# Reading the interface of a minibinder for an actinomycete protein

The target is a nucleic acid-binding protein from Actinomycetes, or possibly one domain of it. Its binding site is mostly helical, with adjoining loops and strands, and mixes arginines and lysines with nonpolar patches.

Target sequence: MAATYDFPSDLLAGQEELHQVRAELSALLKRLPWSVEPLDGFSDDNGWRKIERPASPGWTEDEQAEVEKLRRREHELAVFVSTHRYWAELTGSDRVHARSALKHSPESADGAGEEASP

The starting minibinder, 92 residues long: GIKKIISKYDSENEVINAVKKIVKELEKLGVKIEDDDVELDFEHIPATGVDVDKNSSLNDKGPNIVVIMVDVKVTKKSKKKPEYILTVTIIN

A model of the two together, with the target as the first chain:
């Protein structure tokens, strides 16, 4: 099905990069220890919450810097996309549908495999 | 603008409940939240994000897309006690 909206190329590129940055950030965070600073492991069974965390070495300075870099870029792209003047050209339901179409564009369709489980 | 709200919690359950409350508040405001807009993952708590659109159908002249980003960072409160820092960033 062809796209029903003619997105400006910079908006389309911005959204595509936002998807890539979010995918990279998610993958990185899943590889990193659960805590930024070193912490002992624990097992917590109070109430009905079975929480088990191994001892965490924390994140290295390089790992923290990489996360901060990706979060800063994610923030910049989110601002760029959400404040783009293209949205002012649309009204009501068209704006909602166009936003959804941009988020689910064909260019980002194959990125889902990296964030999903094997 | 951009608005950032920072909250601190002592447990994962408190953070999870706080995020669920934020999602409910957004839904009450008429924000459509798609399943892939929010990820809650007990094994990877820092990986939470929300990207939502808010449609203003009456007399609005500018963009009415609101992006809400939710971020959780786990730090050390004491040698054996984690501290969960929830950051909510609202862009509109």
């Amino acid at each position: 099905m062809a796209a029903t909206y003619d997105f400006p190329s910079d908006l389309l590129a911005g959204q595509e990069e936002l998807h890539q940055v979010r995918a990279e950030l998610s993958a990185l965070l899943k590889r990193l220890p659960w805590s930024v600073e070193p912490l002992d492991g624990f097992s917590d069974d109070n109430g009905w919450r079975k929480i088990e965390r191994p001892a965490s070495p924390g994140w290295t300075e390089d790992e923290q810097a990489e996360v901060e870099k990706l979060r800063r870029r994610e923030h910049e792209l989110a601002v760029f996309v959400s404040t783009h003047r293209y949205w002012a050209e649309l009204t009501g339901s068209d704006r909602v549908h166009a936003r959804s179409a941009l988020k689910h564009s064909p260019e980002s369709a194959d990125g889902a495999g990296e964030e999903a489980s094997p | 603008g951009i608005k950032k709200i920072i909250s601190k919690y002592d447990s994962e359950n408190e953070v999870i409940n706080a995020v669920k409350k934020i999602v409910k508040e957004l839904e009450k405001l008429g924000v459509k939240i798609e399943d892939d807009d929010v990820e809650l993952d007990f094994e990877h708590i820092p990986a939470t994000g929300v990207d939502v659109d808010k449609n203003s159908s009456l007399n609005d002249k500018g963009p009415n897309i609101v992006v809400i980003m939710v971020d959780v960072k786990v730090t050390k409160k004491s040698k054996k006690k984690p501290e969960y820092i929830l950051t909510v960033t609202i862009i509109n």

Every structure and binding effect here is computed, so each is a presumably sensible estimate and not a measurement. Each variant is made from and compared with the current lead, the best design so far.

## S56Q

Q: If S56Q is made, does predicted binding suffer?

A: No, it is predicted to improve greatly, and this variant becomes the current lead. In a binder loop, S56 only grazes target R95, whereas Q56 makes a backbone hydrogen bond to it. The pose also shifts: binder E39 gains a hydrogen bond to target S26, while binder D71 loses its salt bridge to target R71. The benefit may owe more to this repositioning than to the glutamine side chain directly.

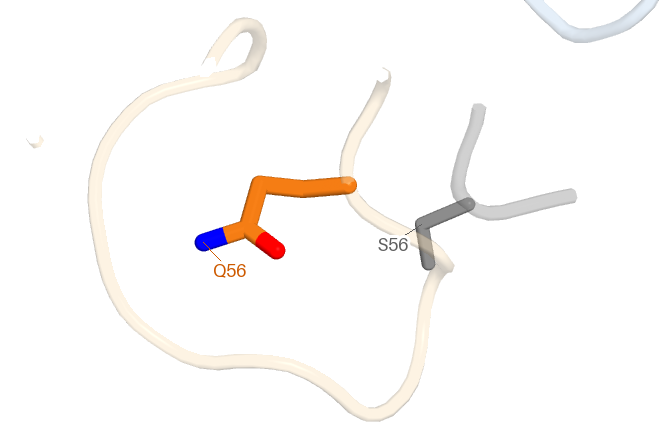
S56Q, with the old side chain gray and the new one orange; target residues, blue in these close-ups, are too distant to be drawn here. These views use one predicted model apiece and draw its polar contacts as dashes; some don't hold up in repeat predictions, and the text doesn't count them.

## D51M

Q: Is the D51M variant predicted to bind more tightly than the current lead?

A: Yes, it is, and D51M joins S56Q in the current lead. On the binder's second strand, D51 forms a salt bridge with target R22 and a backbone hydrogen bond to target K103. Methionine gives these up to lie against target L18, R22 and E74, its flexible, nonpolar chain plausibly suiting the leucine and the carbon stems of the charged residues. Binder E34 meanwhile gains a salt bridge to target K103.

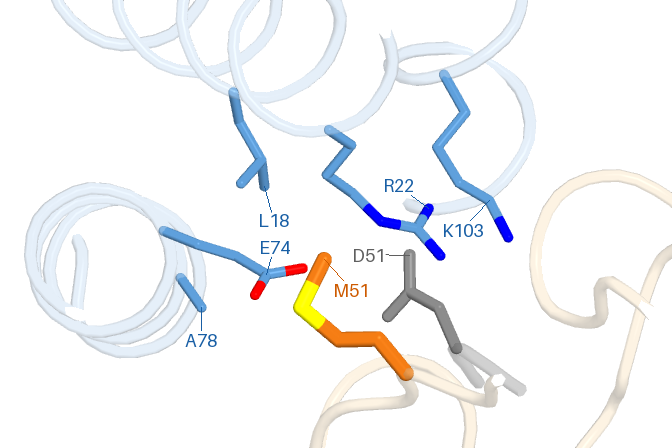
D51M with target L18, R22, E74, A78 and K103.

## V88M

Q: Does the V88M variant bind less or more avidly than the current lead?

A: About equally avidly, by prediction, so the lead stays. Neither valine nor methionine keeps a lasting contact with the target from this position on the binder's fourth strand.

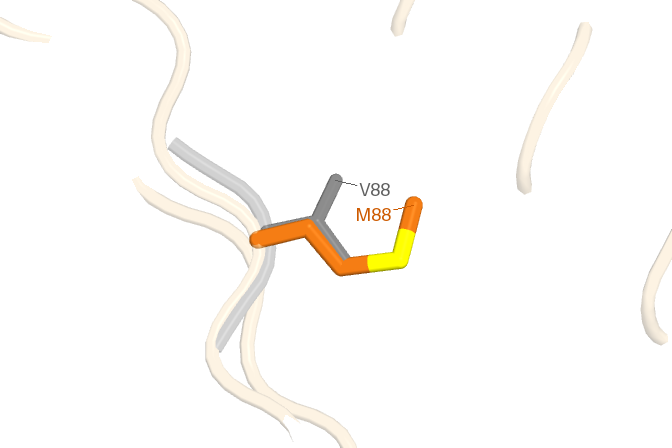
V88M, with no target residue near enough to draw.

## V67Y

Q: If the binder carries V67Y, does binding get stronger?

A: No, computed binding stays about the same, and valine is kept. On the binder's third strand, V67 rests against target A78 and V79. Tyrosine retains these contacts and hydrogen-bonds to target H75, but binder M51 loses touch with target L18, which may offset the gain.

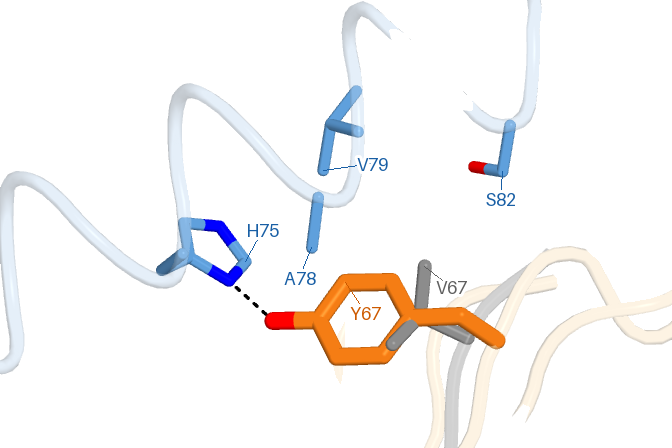
V67Y beside target H75, A78, V79 and S82.

## K32F

Q: If K32F is made, does binding suffer?

A: No, it is expected to hold steady, and the lead is unchanged. Lysine and phenylalanine both meet target V96 from this binder loop, so the aromatic ring finds no new partner.

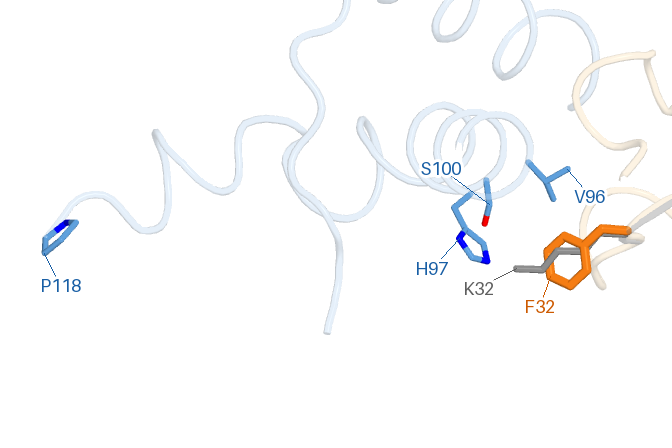
K32F near target V96, H97 and S100.

## H44N

Q: Does the H44N variant bind more tightly than the current lead?

A: No, predicted binding is far weaker, and histidine stays. Binder loop residue H44 lies against target K30. Asparagine keeps that contact and even adds a hydrogen bond to the backbone of target L29. However, binder D41 loses its salt bridge to target K30, and binder M51 and V66 part from target L18 and T83, respectively. The histidine ring may help seat the surrounding interface.

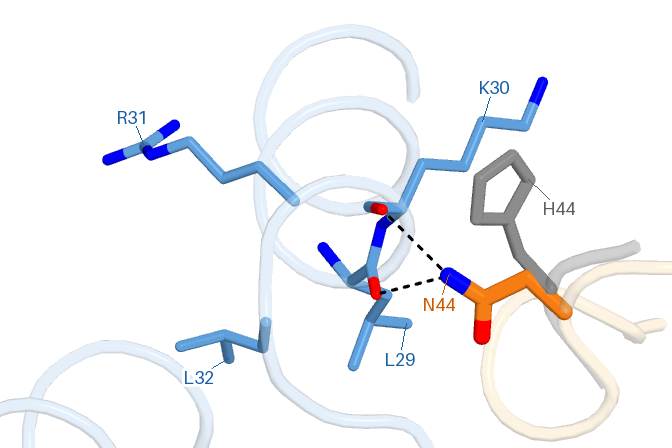
H44N with target L29, K30, R31 and L32.

## I91H

Q: Does the I91H variant bind less or more avidly?

A: It is modelled to bind about equally, so the lead stands. On the binder's fourth strand, I91 touches target H75 and V79, while histidine reaches only V79. A new hydrogen bond from binder D60 to the backbone of target G92 may compensate.

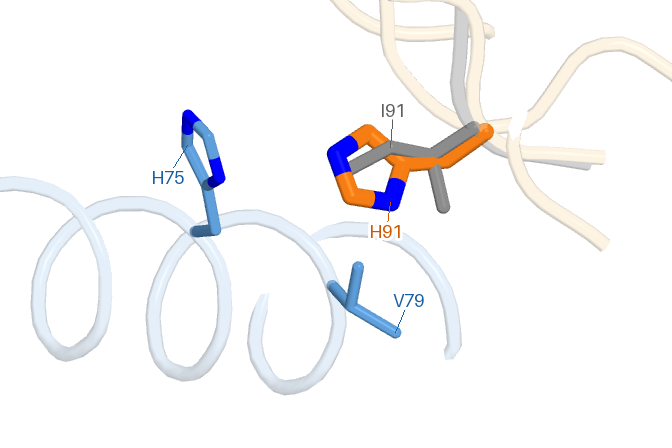
I91H beside target H75 and V79.

## H44E

Q: If the binder carries H44E, does binding strengthen?

A: No, it is predicted to weaken sharply, and the mutation is dropped. Glutamate looks like a natural partner for target K30, yet it only leans against the lysine, as histidine does, without forming a salt bridge. Binder D41 loses its own bridge to that lysine, and binder E39 its hydrogen bond to target S26. New salt bridges elsewhere do not make up the difference. Both replacements of H44 break the D41 pairing, suggesting that histidine supports this loop's arrangement.

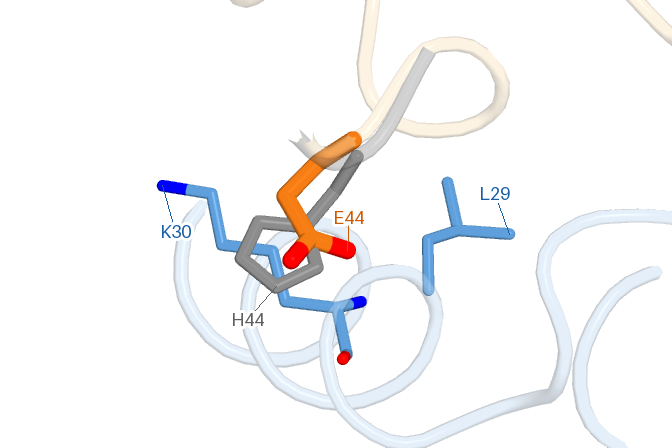
H44E with target L29 and K30.

## V74H

Q: If V74H is made, does binding suffer?

A: Yes, computed binding suffers, so valine remains. On the binder's third strand, V74 nestles against target W34 and S35 and makes a backbone-to-backbone hydrogen bond with target V36. Histidine still touches S35 but bonds to the backbone of W34 instead, losing the V36 link. A β-branched valine favors an extended strand and probably holds the backbones in better register.

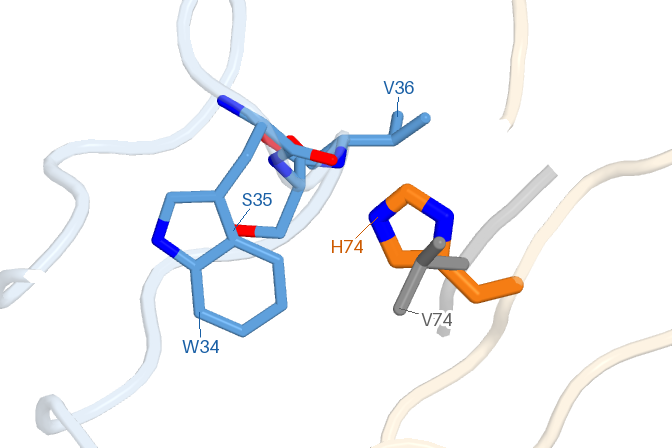
V74H alongside target W34, S35 and V36.

## K32R

Q: Does the K32R variant bind more tightly than the current lead?

A: No, predicted binding is essentially unchanged, and lysine stays. Arginine preserves both the positive charge in this binder loop and the contact with target V96.

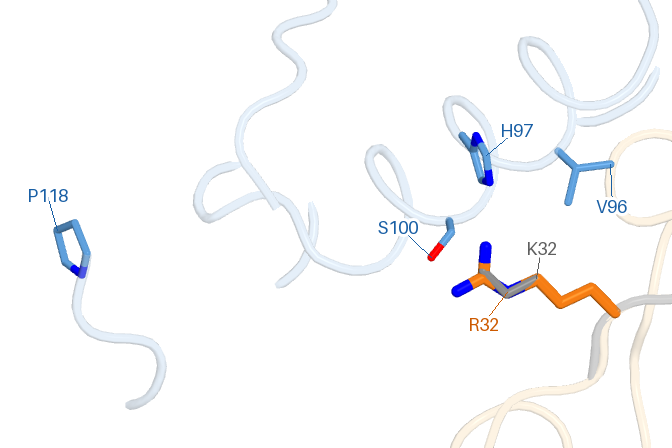
K32R near target V96, H97 and S100.

## D53L

Q: Does the D53L variant bind less or more avidly?

A: Far less avidly, by prediction, so it is set aside. On the binder's second strand, D53 sits against target S82 and R99 and forms a salt bridge with the arginine. Leucine, similar in shape but uncharged, holds no stable target contact. The pose shifts, and binder E34 loses its bonds to target S100 and K103. The charge pair seems to anchor this part of the binder.

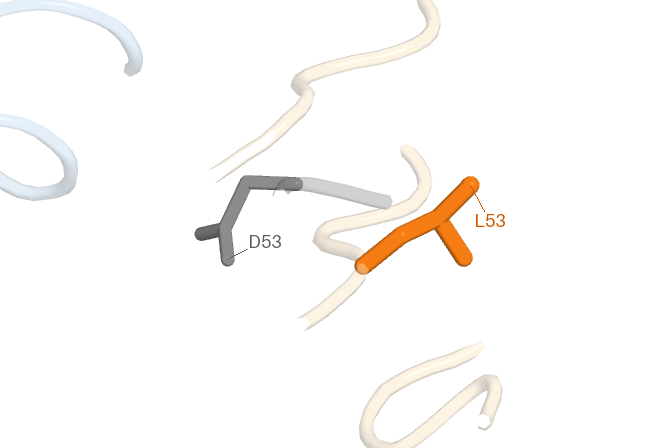
D53L, with the old binder laid onto the new pose and no target residue near enough to draw.

## D71Q

Q: If the binder carries D71Q, does binding get stronger?

A: No, modelled binding stays about the same, as does the lead. Both side chains touch target R71 from the binder's third strand. The aspartate makes no salt bridge there in the current lead, which may explain why its charge is dispensable.

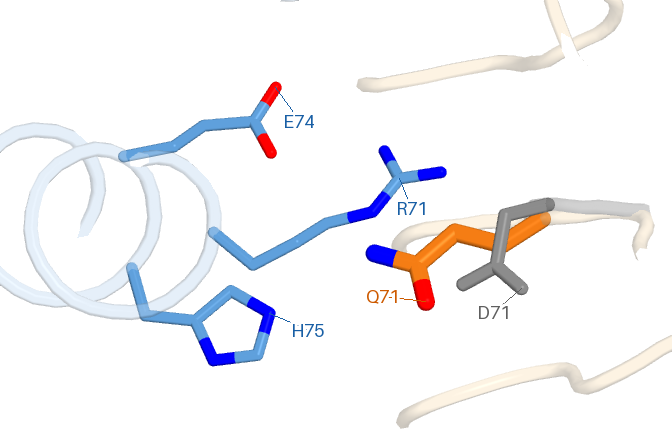
D71Q with target R71, E74 and H75.

## D60W

Q: If D60W is made, does binding suffer?

A: No, it is predicted to hold steady, and the lead is kept. Binder loop residue D60 forms a salt bridge with target R95, while tryptophan finds no lasting partner. Binder Q56 gains a hydrogen bond to target K103, so either that compensates or the bridge contributes little.

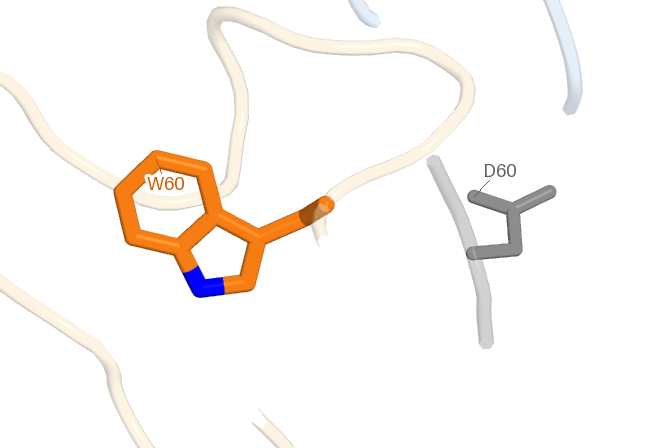
D60W, with the old binder laid onto the new pose and no target residue close enough to show.

## L58A

Q: Does the L58A variant bind more tightly than the current lead?

A: No, computed binding is essentially unchanged, and leucine stays. In its binder loop, L58 contacts target S93 and V96, whereas the smaller alanine meets target G92. Nonpolar bulk appears unnecessary here.

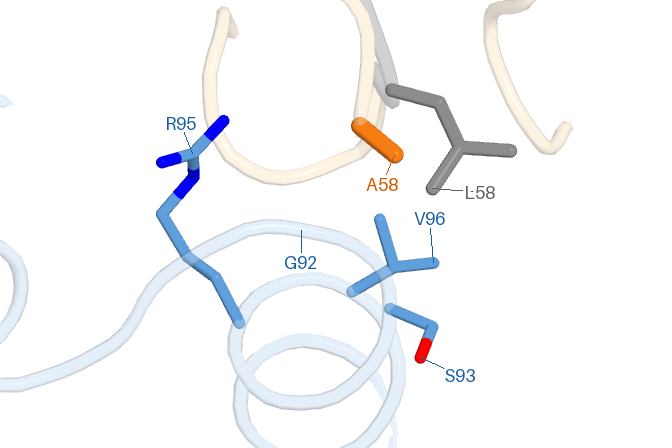
L58A among target G92, S93, R95 and V96.

## D53P

Q: Does the D53P variant bind less or more avidly?

A: Less avidly, in the prediction, so aspartate is retained. Proline only brushes target R99, losing the salt bridge and the contact with target S82. The pose shifts, and binder E39 lets go of target S26 and K30. Proline may also strain the strand, but since leucine fares badly too, the missing carboxylate is the likelier shared cause.

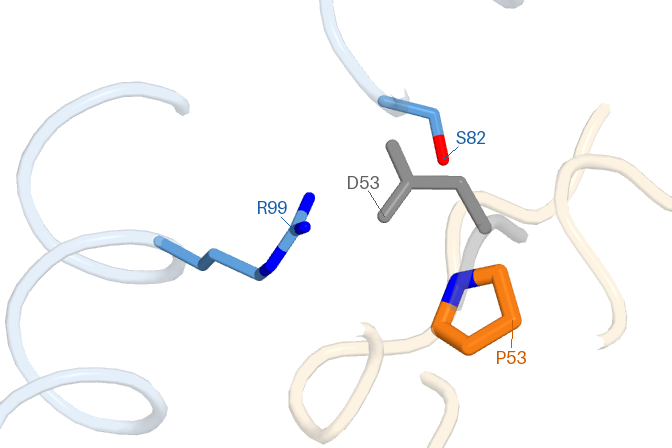
D53P with target S82 and R99.

## K73L

Q: If the binder carries K73L, does binding strengthen?

A: No, it is expected to stay about the same, and the lead stands. On the binder's third strand, K73 scarcely reaches target V36, while leucine settles against target V36 and W59. Binder P46 loses contact with target W34, perhaps cancelling the benefit.

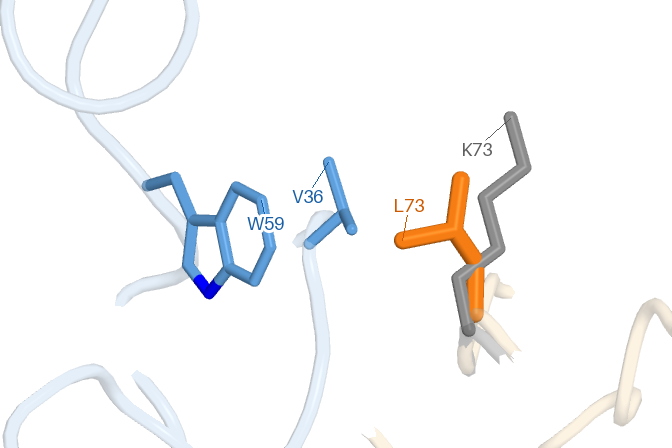
K73L beside target V36 and W59.

## K80L

Q: If K80L is made, does binding suffer?

A: No, predicted binding holds steady, and the mutation is not kept. Binder loop residue K80 skims target L39, whereas leucine rests on target D40, a charged partner that presumably offers a nonpolar side chain little.

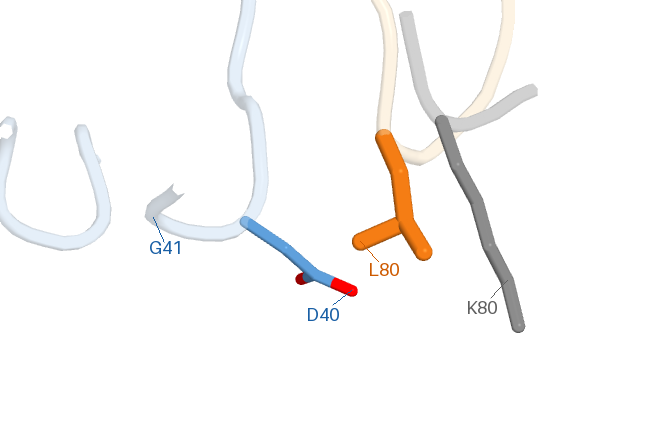
K80L near target D40 and G41.

## I91V

Q: Does the I91V variant bind more tightly than the current lead?

A: No, modelled binding is essentially unchanged, so isoleucine stays. The shorter valine loosens the contacts with target H75 and V79, while binder E12 gains a salt bridge to target R49. As with histidine, a snug fit here seems optional.

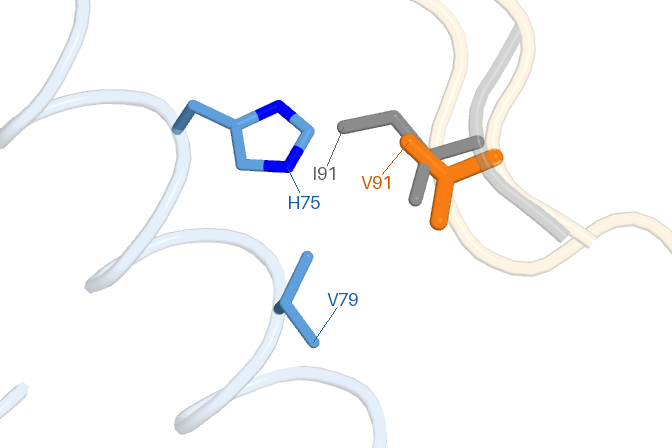
I91V with target H75 and V79.

## K32L

Q: Does the K32L variant bind less or more avidly?

A: About equally avidly, as computed, leaving the lead in place. Leucine touches target V96 just as lysine, arginine and phenylalanine do, suggesting that this loop position is indifferent to charge.

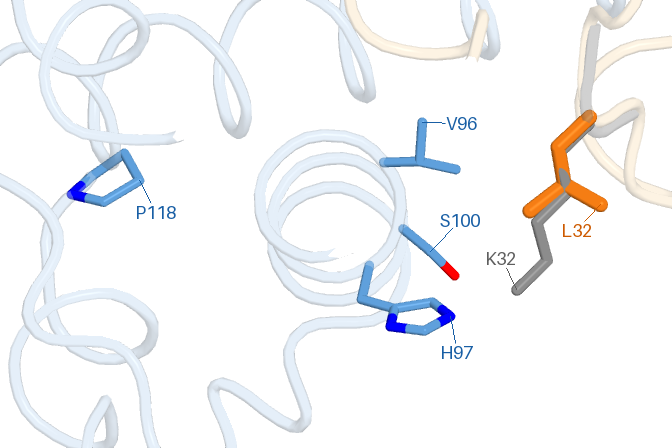
K32L near target V96, H97 and S100.

## The best design and what the target wants

The best design carries S56Q+D51M and is predicted to bind far better than the start, with a confidently modelled interface.

Final sequence: GIKKIISKYDSENEVINAVKKIVKELEKLGVKIEDDDVELDFEHIPATGVMVDKNQSLNDKGPNIVVIMVDVKVTKKSKKKPEYILTVTIIN

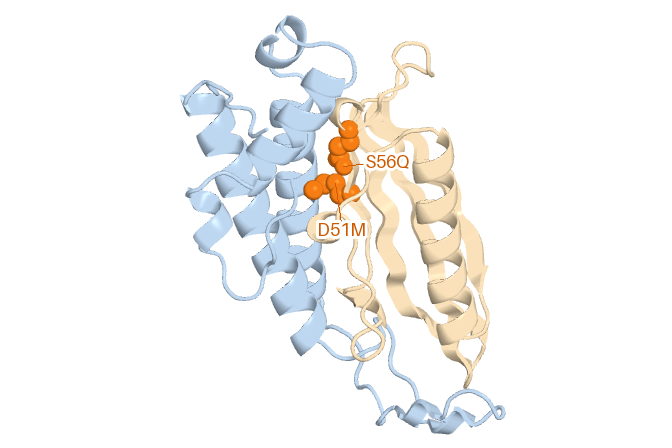
The whole final complex, with the target pale blue, the binder pale orange and the side chains of S56Q+D51M as orange spheres.

The predictions favor a binder that meets this basic surface with well-placed acidic side chains. The clearest case is aspartate at binder position 53, paired with target R99. Binder E34 and D37 also pair with target K103, and binder E39 and D41 with target K30, though no variant tests them directly.

Among the other binder positions, the predictions favor glutamine over serine at 56, in the loop that meets target R95, and methionine over aspartate at 51, against target L18, R22 and E74. They also favor histidine at 44, beside target K30, and valine at 74, where the backbone pairs with target V36.

The changes to avoid are leucine or proline at 53, asparagine or glutamate at 44, and histidine at 74. Binder positions 32, 58, 60, 67, 71, 73, 80, 88 and 91 accept the replacements tried without predicted gain. An added contact is therefore best judged together with what it displaces elsewhere in the interface.